Target, an HK97 gp10 family phage protein from Winkia: MGTRISVDVELSGMDDFINEVGKSPHMKRIIEEIANSVAAEARLIAPYDTGDYERSIHVEMESTPHRYVGKVVADDWKSGILEAKYGVLAKALRKGKKL

Starting binder, a 71-residue minibinder: NPEDAFTSGEAKPVLKLLRKLYGAETLEEGAKALEKEAEKKDKKAETTEEISKALSLRIFAKAIRETIAAQ

Computed backbone of the complex, before any changes:
């Protein structure tokens, strides 16, 4: 089981659109906003134990040559186990799209 | 404010692409087409990657709708 897992909030596919606006400040703001919403949702879904897993959930903004990526990261010894068992980040990603 | 909407230099090429891909004549028609495609992909999405790809279409549509609202 890994300790660090993540899901990405990003533009993917649609290369022509990425080339036009993938690095725009507008897209950066939207991606960051959605990533923060997904992280908040993941903290709500997460099974409670000590709180360490929930506190490890955060957003890392990353820049590639073509686009911004908002990584929603869980970084706890339980991260891989909880994702395999409950799909915490995957479920949060589904709910985060209601923006 | 460049964080709140596409600039005209960004919106014009975006509209041209929406015309090519969906036959859209306005940003609103393009946003609706993206949202329809996102819904279709989301219904079939099973993996995290597939979920993220459907979300990408919704992100584009949201950016377009915010640009419309700023006009």
């Amino acid at each position: 089981m890994g300790t660090r897992i993540s899901v990405d909030v990003e533009l993917s596919g649609m290369d022509d659109f990425i080339n036009e606006v993938g690095k725009s400040p507008h897209m950066k703001r939207i991606i960051e906003e959605i990533a923060n919403s997904v992280a908040a949702e993941a903290r709500l879904i997460a099974p409670y134990d000590t709180g360490d897993y929930e506190r490890s959930i955060h957003v890392e903004m990353e820049s590639t040559p073509h686009r911004y990526v908002g990584k929603v990261v869980a970084d706890d010894w339980k991260s891989g186990i909880l994702e395999a068992k409950y799909g915490v980040l995957a479920k949060a990603l589904r709910k985060g799209k209601k923006l | 404010n460049p964080e709140d909407a596409f600039t005209s230099g960004e919106a014009k090429p975006v509209l041209k692409l929406l015309r090519k891909l969906y036959g859209a004549e306005t940003l609103e028609e393009g946003a609706k087409a993206l949202e329809k495609e996102a819904e279709k992909k989301d219904k079939k999405a099973e993996t995290t990657e597939e979920i993220s790809k459907a979300l990408s279409l919704r992100i584009f549509a949201k950016a377009i709708r915010e640009t419309i609202a700023a006009q």

The site spans a nonpolar surface that includes target L11, F17, V21, M27, I30 and I34, bordered by H26, R29 and K97. The binder meets it mainly through its opening loop and its first and third helices. All structures and outcomes here are computed rather than measured, and real binding may differ.

## Mutant 1: E66Y

Binder E66, in helix 3, hydrogen-bonds to target H26, forms a salt bridge with R29 and rests on I30, near the like-charged E33. Is E66Y a stronger or weaker binder than the starting design?

Prediction: Much weaker. Tyrosine keeps I30 and hydrogen-bonds to target E33, but gives up H26 and R29, and binder P2 loses its hold. Relieving charge repulsion apparently cannot repay those losses.

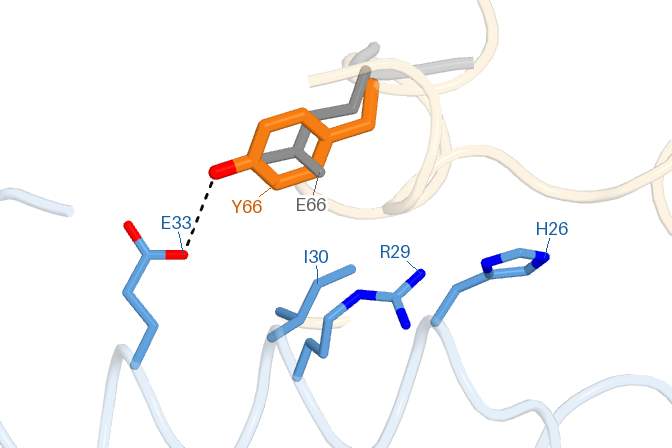
E66Y beside target H26, R29, I30 and E33, with the old side chain gray, the new one orange and target residues blue. Dashes in these pictures mark polar contacts in a single prediction; the text follows the consensus of the predictions, so the two can differ.

## Mutant 2: I59E

Binder I59, in helix 3, nestles against target L11, I31 and I34. Is this binder improved by I59E?

Prediction: It appears not; binding worsens sharply. No reliable bound arrangement emerges, probably because burying a charge among nonpolar side chains is costly.

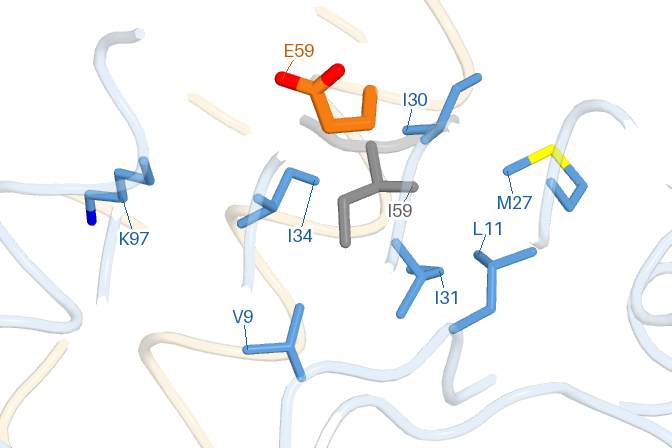
I59E with target L11, I31, I34 and their neighbors.

## Mutant 3: D4I

Binder D4, in the opening loop, hydrogen-bonds to target H26 through its backbone. Is binding worse or better with D4I?

Prediction: Neither; about the same. Isoleucine keeps the bond, which needs no particular side chain.

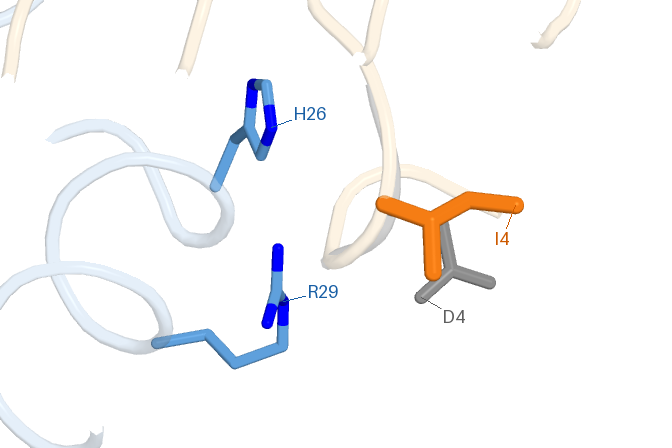
D4I with target H26 and R29.

## Mutant 4: D4Y

An aromatic ring now replaces binder D4, whose backbone bonds to target H26. Would D4Y be preferred over the running best for engaging the target?

Prediction: No; neither binds appreciably better. Tyrosine leans on target R29, perhaps offsetting the loss of the H26 bond and of binder P2's contact with target P25.

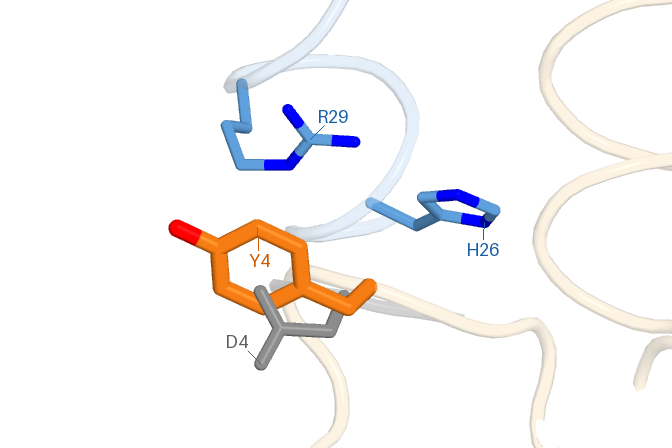
D4Y with target H26 and R29.

## Mutant 5: A63V

Binder A63, in helix 3, only grazes target H26, M27 and I30. Does A63V weaken the interaction?

Prediction: Yes, greatly. Valine presses on M27, while binder P2 and D4 lose their backbone bonds to target H26. The added bulk probably disturbs the loop's seating.

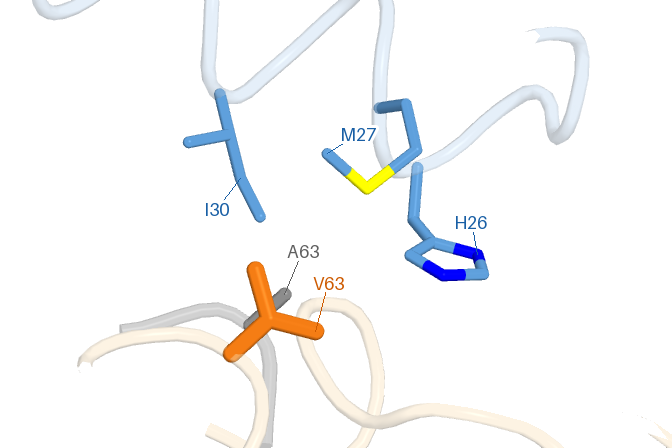
A63V with target H26, M27 and I30.

## Mutant 6: P13Y

Binder P13, in helix 1, lies against target E20. Is P13Y a stronger or weaker binder than the running best?

Prediction: Neither, about on par. Tyrosine also lies against E20, though binder F6 slips off target H26. This peripheral position seems to have room for a ring but little use for one.

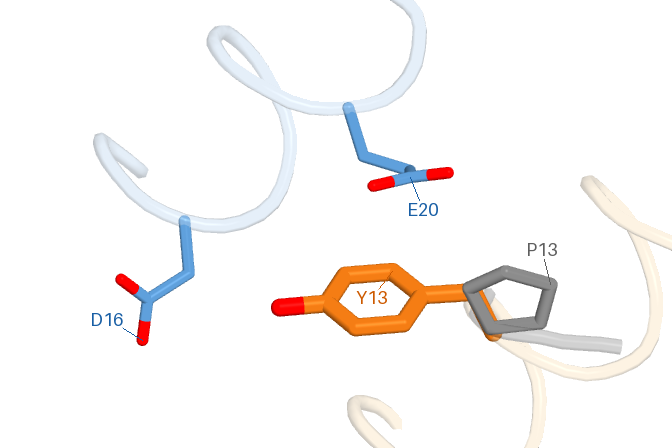
P13Y with target D16 and E20.

## Mutant 7: A63L

Leucine reaches farther than binder A63, which just brushes target H26, M27 and I30. Is this binder improved by A63L?

Prediction: It appears not; binding worsens considerably. Leucine contacts all of these plus target V21, but binder P2 and F6 lose contacts with H26. As with valine, filling this space seems to crowd the loop.

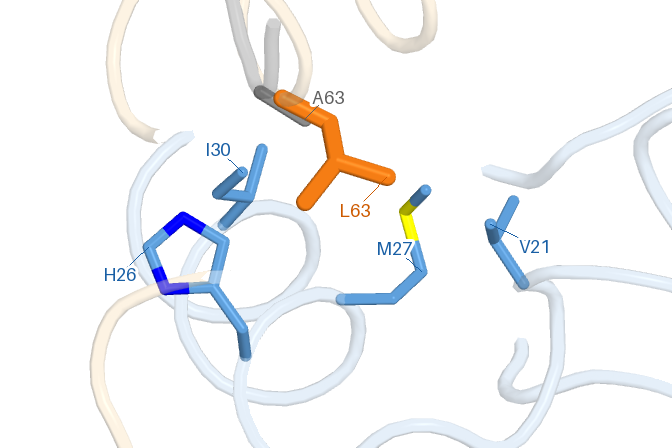
A63L with target V21, H26, M27 and I30.

## Mutant 8: V14S

Binder V14, in helix 1, lightly touches target F17 and V21. Is binding worse or better with V14S?

Prediction: Much worse. Serine makes no lasting target contact, and binder P2 and E3 lose their backbone bonds to the target. Valine may support the binder's own packing, since its slight target contacts hardly explain the drop.

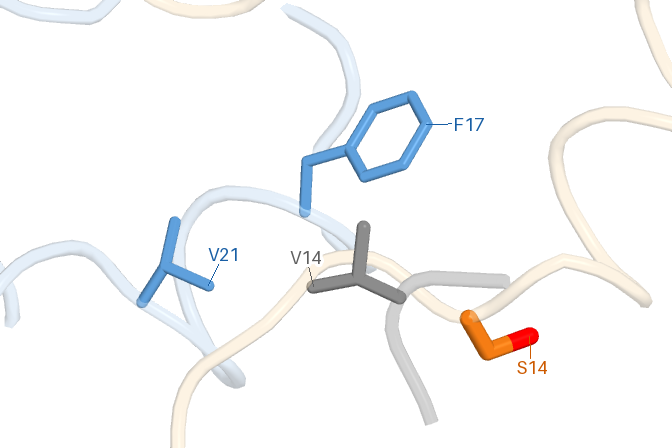
V14S with target F17 and V21.

## Mutant 9: D42E

Binder D42, in helix 2, sits against target K97 and forms a salt bridge with it. Would D42E be preferred over the running best?

Prediction: Yes, it binds better. Glutamate keeps the same contacts, while binder L55 shifts from target K97 to G96. The longer side chain may reach the lysine more comfortably, though the contacts do not settle this. D42E is carried forward in the running best.

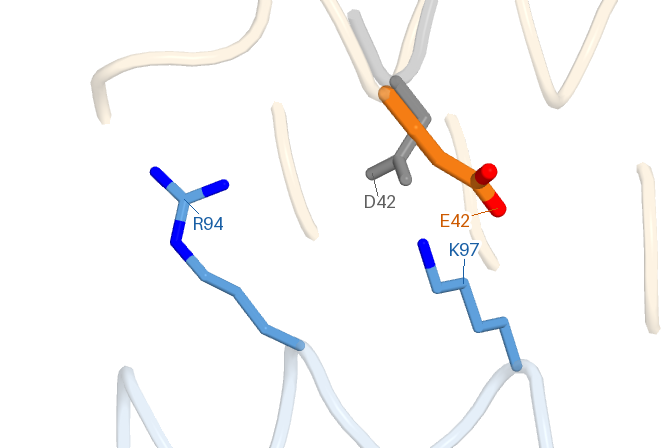
D42E with target R94 and K97.

## Mutant 10: S56E

Binder S56, in helix 3, touches target L11 and hydrogen-bonds to the backbone of S12. Does S56E weaken the interaction?

Prediction: Yes, severely. Glutamate retains these contacts and adds a bond to the backbone of target G13, so the contacts alone do not explain the result. A large, charged group may be costly so close to the target's loop.

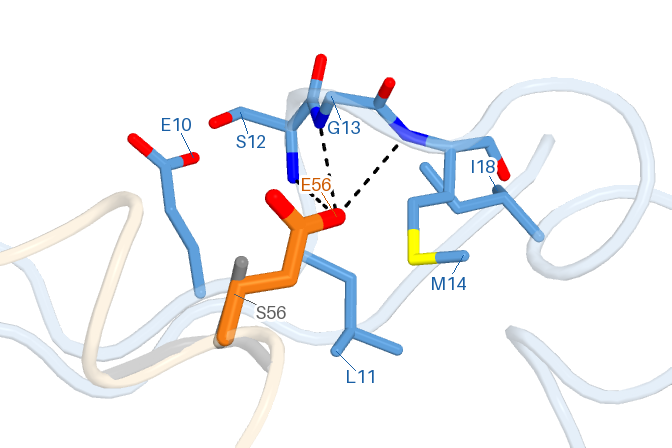
S56E with target L11, S12, G13 and their neighbors.

## Mutant 11: D4N

Asparagine removes the charge from binder D4, the backbone partner of target H26. Is D4N a stronger or weaker binder than the running best?

Prediction: Neither, roughly equal. The backbone bond persists. Together with isoleucine and tyrosine, this suggests that the side chain here matters little.

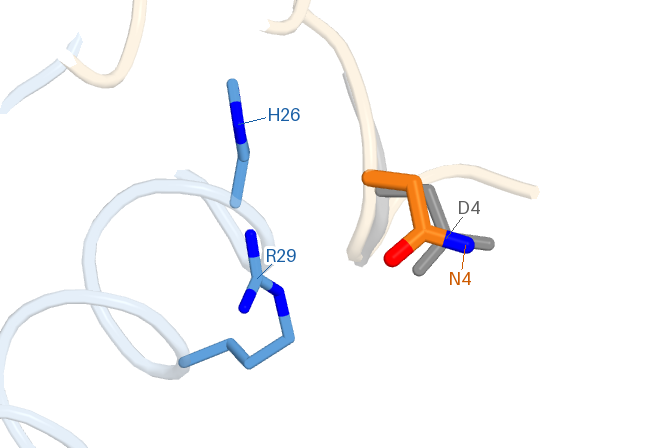
D4N with target H26 and R29.

## Mutant 12: P2W

Binder P2 rests on target P25 and makes a backbone-to-backbone hydrogen bond with H26. Is this binder improved by P2W?

Prediction: It appears not; binding worsens greatly. Tryptophan reaches target F17, V21, H26 and M27 and hydrogen-bonds to H26, but binder E3, D4 and F6 lose their backbone bonds to the target. The ring seems to pull the loop out of position.

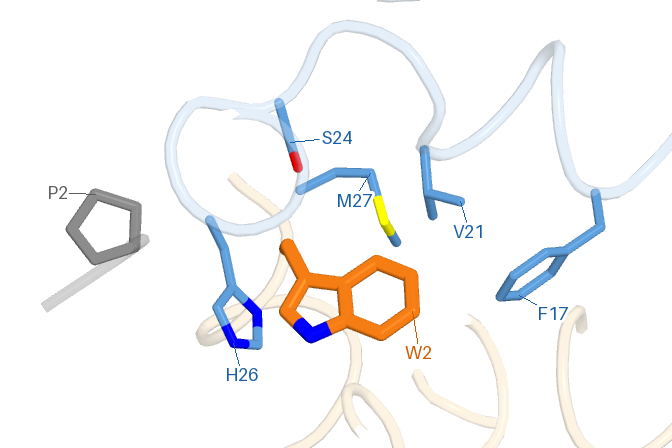
P2W with target F17, V21, H26 and M27, the old binder overlaid on the new pose.

## Mutant 13: P2F

Phenylalanine is a smaller aromatic replacement for binder P2, which meets target P25 and H26. Is binding worse or better with P2F?

Prediction: Far worse. The ring settles against target V21, S24, H26 and M27, and the same backbone bonds disappear. Compact, rigid proline probably holds the loop in a shape that neither aromatic preserves.

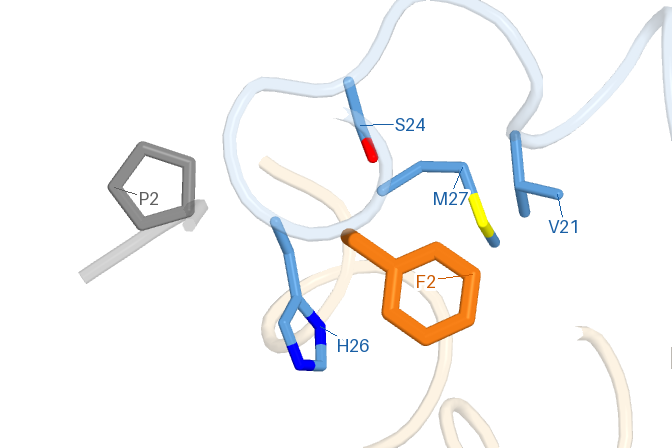
P2F with target V21, S24, H26 and M27, the old binder overlaid on the new pose.

## Mutant 14: E10Y

Binder E10, in helix 1, lies against target V21. Would E10Y be preferred over the running best?

Prediction: No, the running best binds much better. Tyrosine finds no stable target contact, and binder P2 and E3 lose their backbone bonds. Glutamate may help position the neighboring loop.

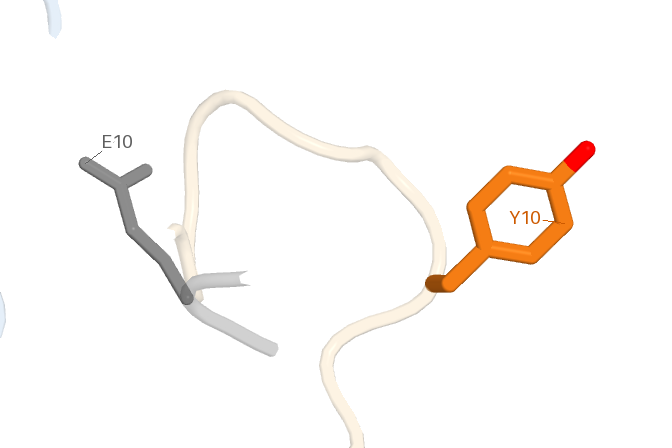
E10Y, with the old binder overlaid on the new pose and no target residue near enough to draw.

## Mutant 15: I59K

Lysine brings a positive charge to binder position 59, where isoleucine meets target L11, I31 and I34. Does I59K weaken the interaction?

Prediction: Yes, drastically. As with glutamate, no dependable complex emerges. This nonpolar patch appears to reject charge of either sign.

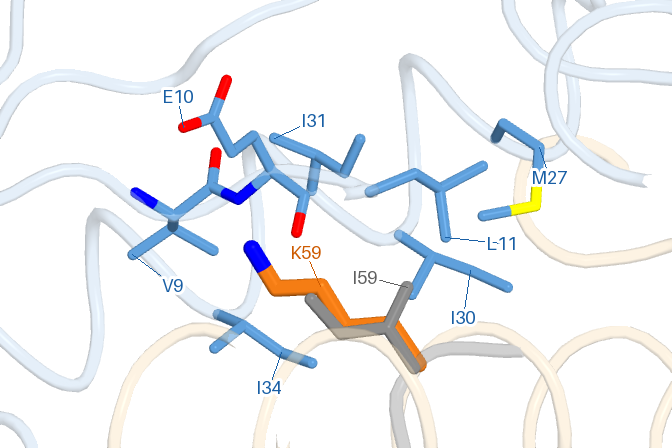
I59K with target L11, I31 and I34, the variant overlaid on the earlier design's pose.

## Mutant 16: E66F

Binder E66 bonds to target H26 and R29 and touches I30. Is E66F a stronger or weaker binder than the running best?

Prediction: Much weaker. Phenylalanine keeps only I30, and binder P2 and F6 lose their backbone bonds to H26. Both aromatic substitutions suggest that glutamate's polar bonds steady the region where the loop docks.

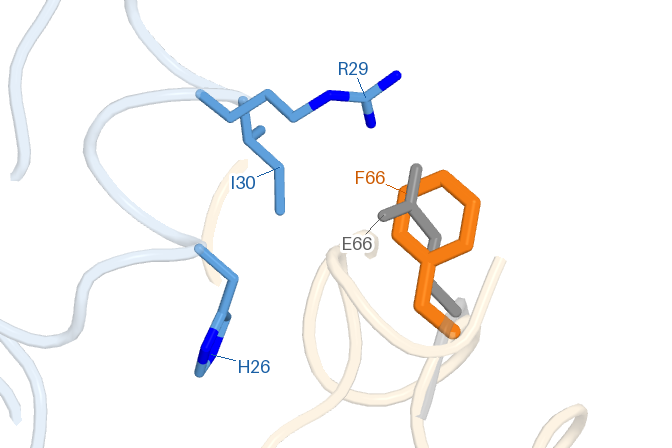
E66F with target H26, R29 and I30.

## Mutant 17: F60M

Binder F60, in helix 3, sits among target L11, M14, F17 and V21. Is this binder improved by F60M?

Prediction: It appears so. Methionine gives up M14 but keeps the others, and binder E10 gains a hydrogen bond to target S24. A flexible nonpolar chain may fit this patch better than a rigid ring. F60M joins D42E in the running best.

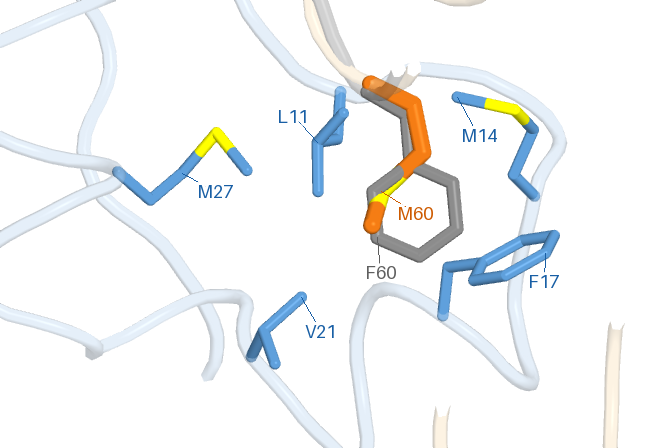
F60M with target L11, M14, F17, V21 and M27.

## Mutant 18: M60H

Binder M60 contacts target L11, F17 and V21. Is binding worse or better with M60H?

Prediction: Worse. Histidine trades V21 for target M27, and binder E10 loses its bond to target S24. A polar ring probably suits these oily surroundings less well.

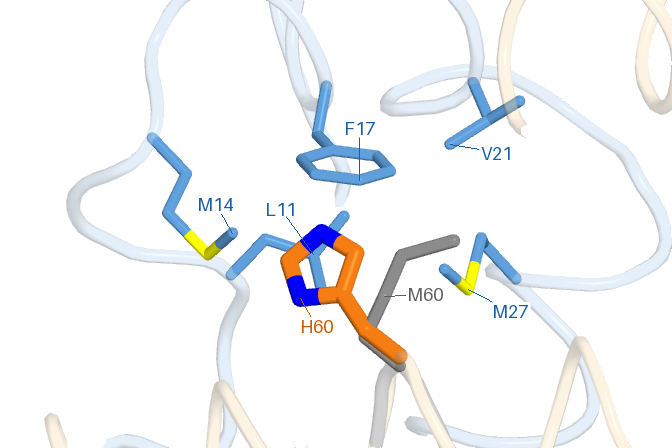
M60H with target L11, M14, F17, V21 and M27.

## Mutant 19: E10D

Binder E10 now both touches target V21 and hydrogen-bonds to S24. Would E10D be preferred over the running best?

Prediction: No, the running best binds far better. Aspartate loses both and merely skims target E20, while binder P2 and E3 again lose their backbone bonds. Charge alone seems insufficient; with tyrosine also faring poorly, glutamate's length and shape probably matter.

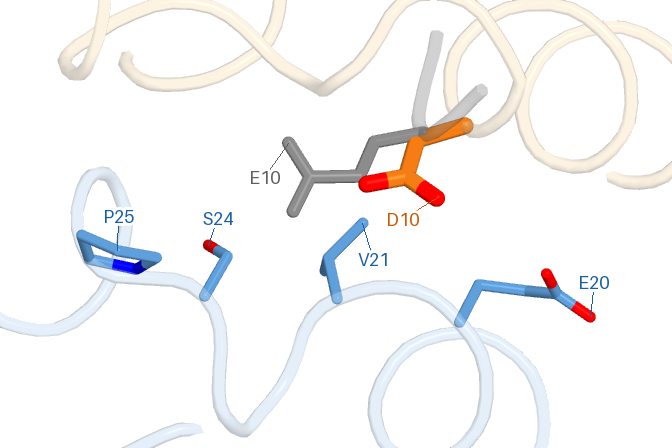
E10D with target E20, V21, S24 and P25.

## What the target wants

The best design carries D42E and F60M and is predicted to bind far better than the start.

Final binder: NPEDAFTSGEAKPVLKLLRKLYGAETLEEGAKALEKEAEKKEKKAETTEEISKALSLRIMAKAIRETIAAQ

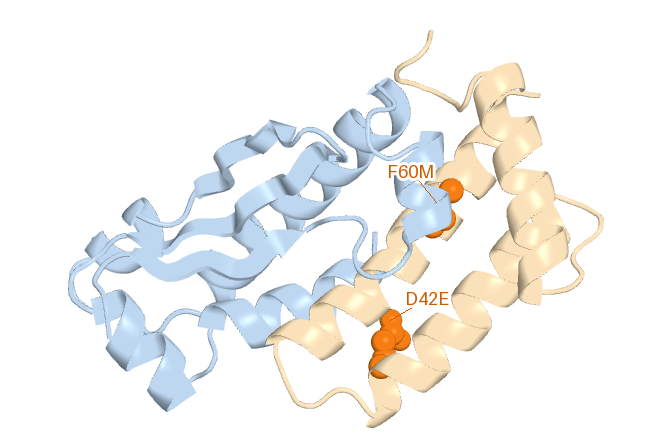
The final complex, with the target pale blue, the binder pale orange and the substituted side chains as orange spheres.

The predictions favor nonpolar side chains at the center: isoleucine at binder position 59, against target L11, M27 and I34, and methionine at 60, against L11, F17 and V21. Nearby, they favor keeping valine at binder 14 and small residues at 56 and 63, serine and alanine respectively.

Around that center, they favor glutamate at binder 42 for target K97, at 66 for H26 and R29, and at 10 for V21 and S24. Proline at binder 2 appears to preserve the opening loop's backbone bonds to target H26 and R29, while binder positions 4 and 13 tolerate the substitutions tried.

The predictions disfavor charge at binder 59, histidine at 60, extra bulk at 56 or 63, and aromatic rings at 2, 10 or 66. Added contacts are not enough, especially when they come at the expense of the opening loop's hold.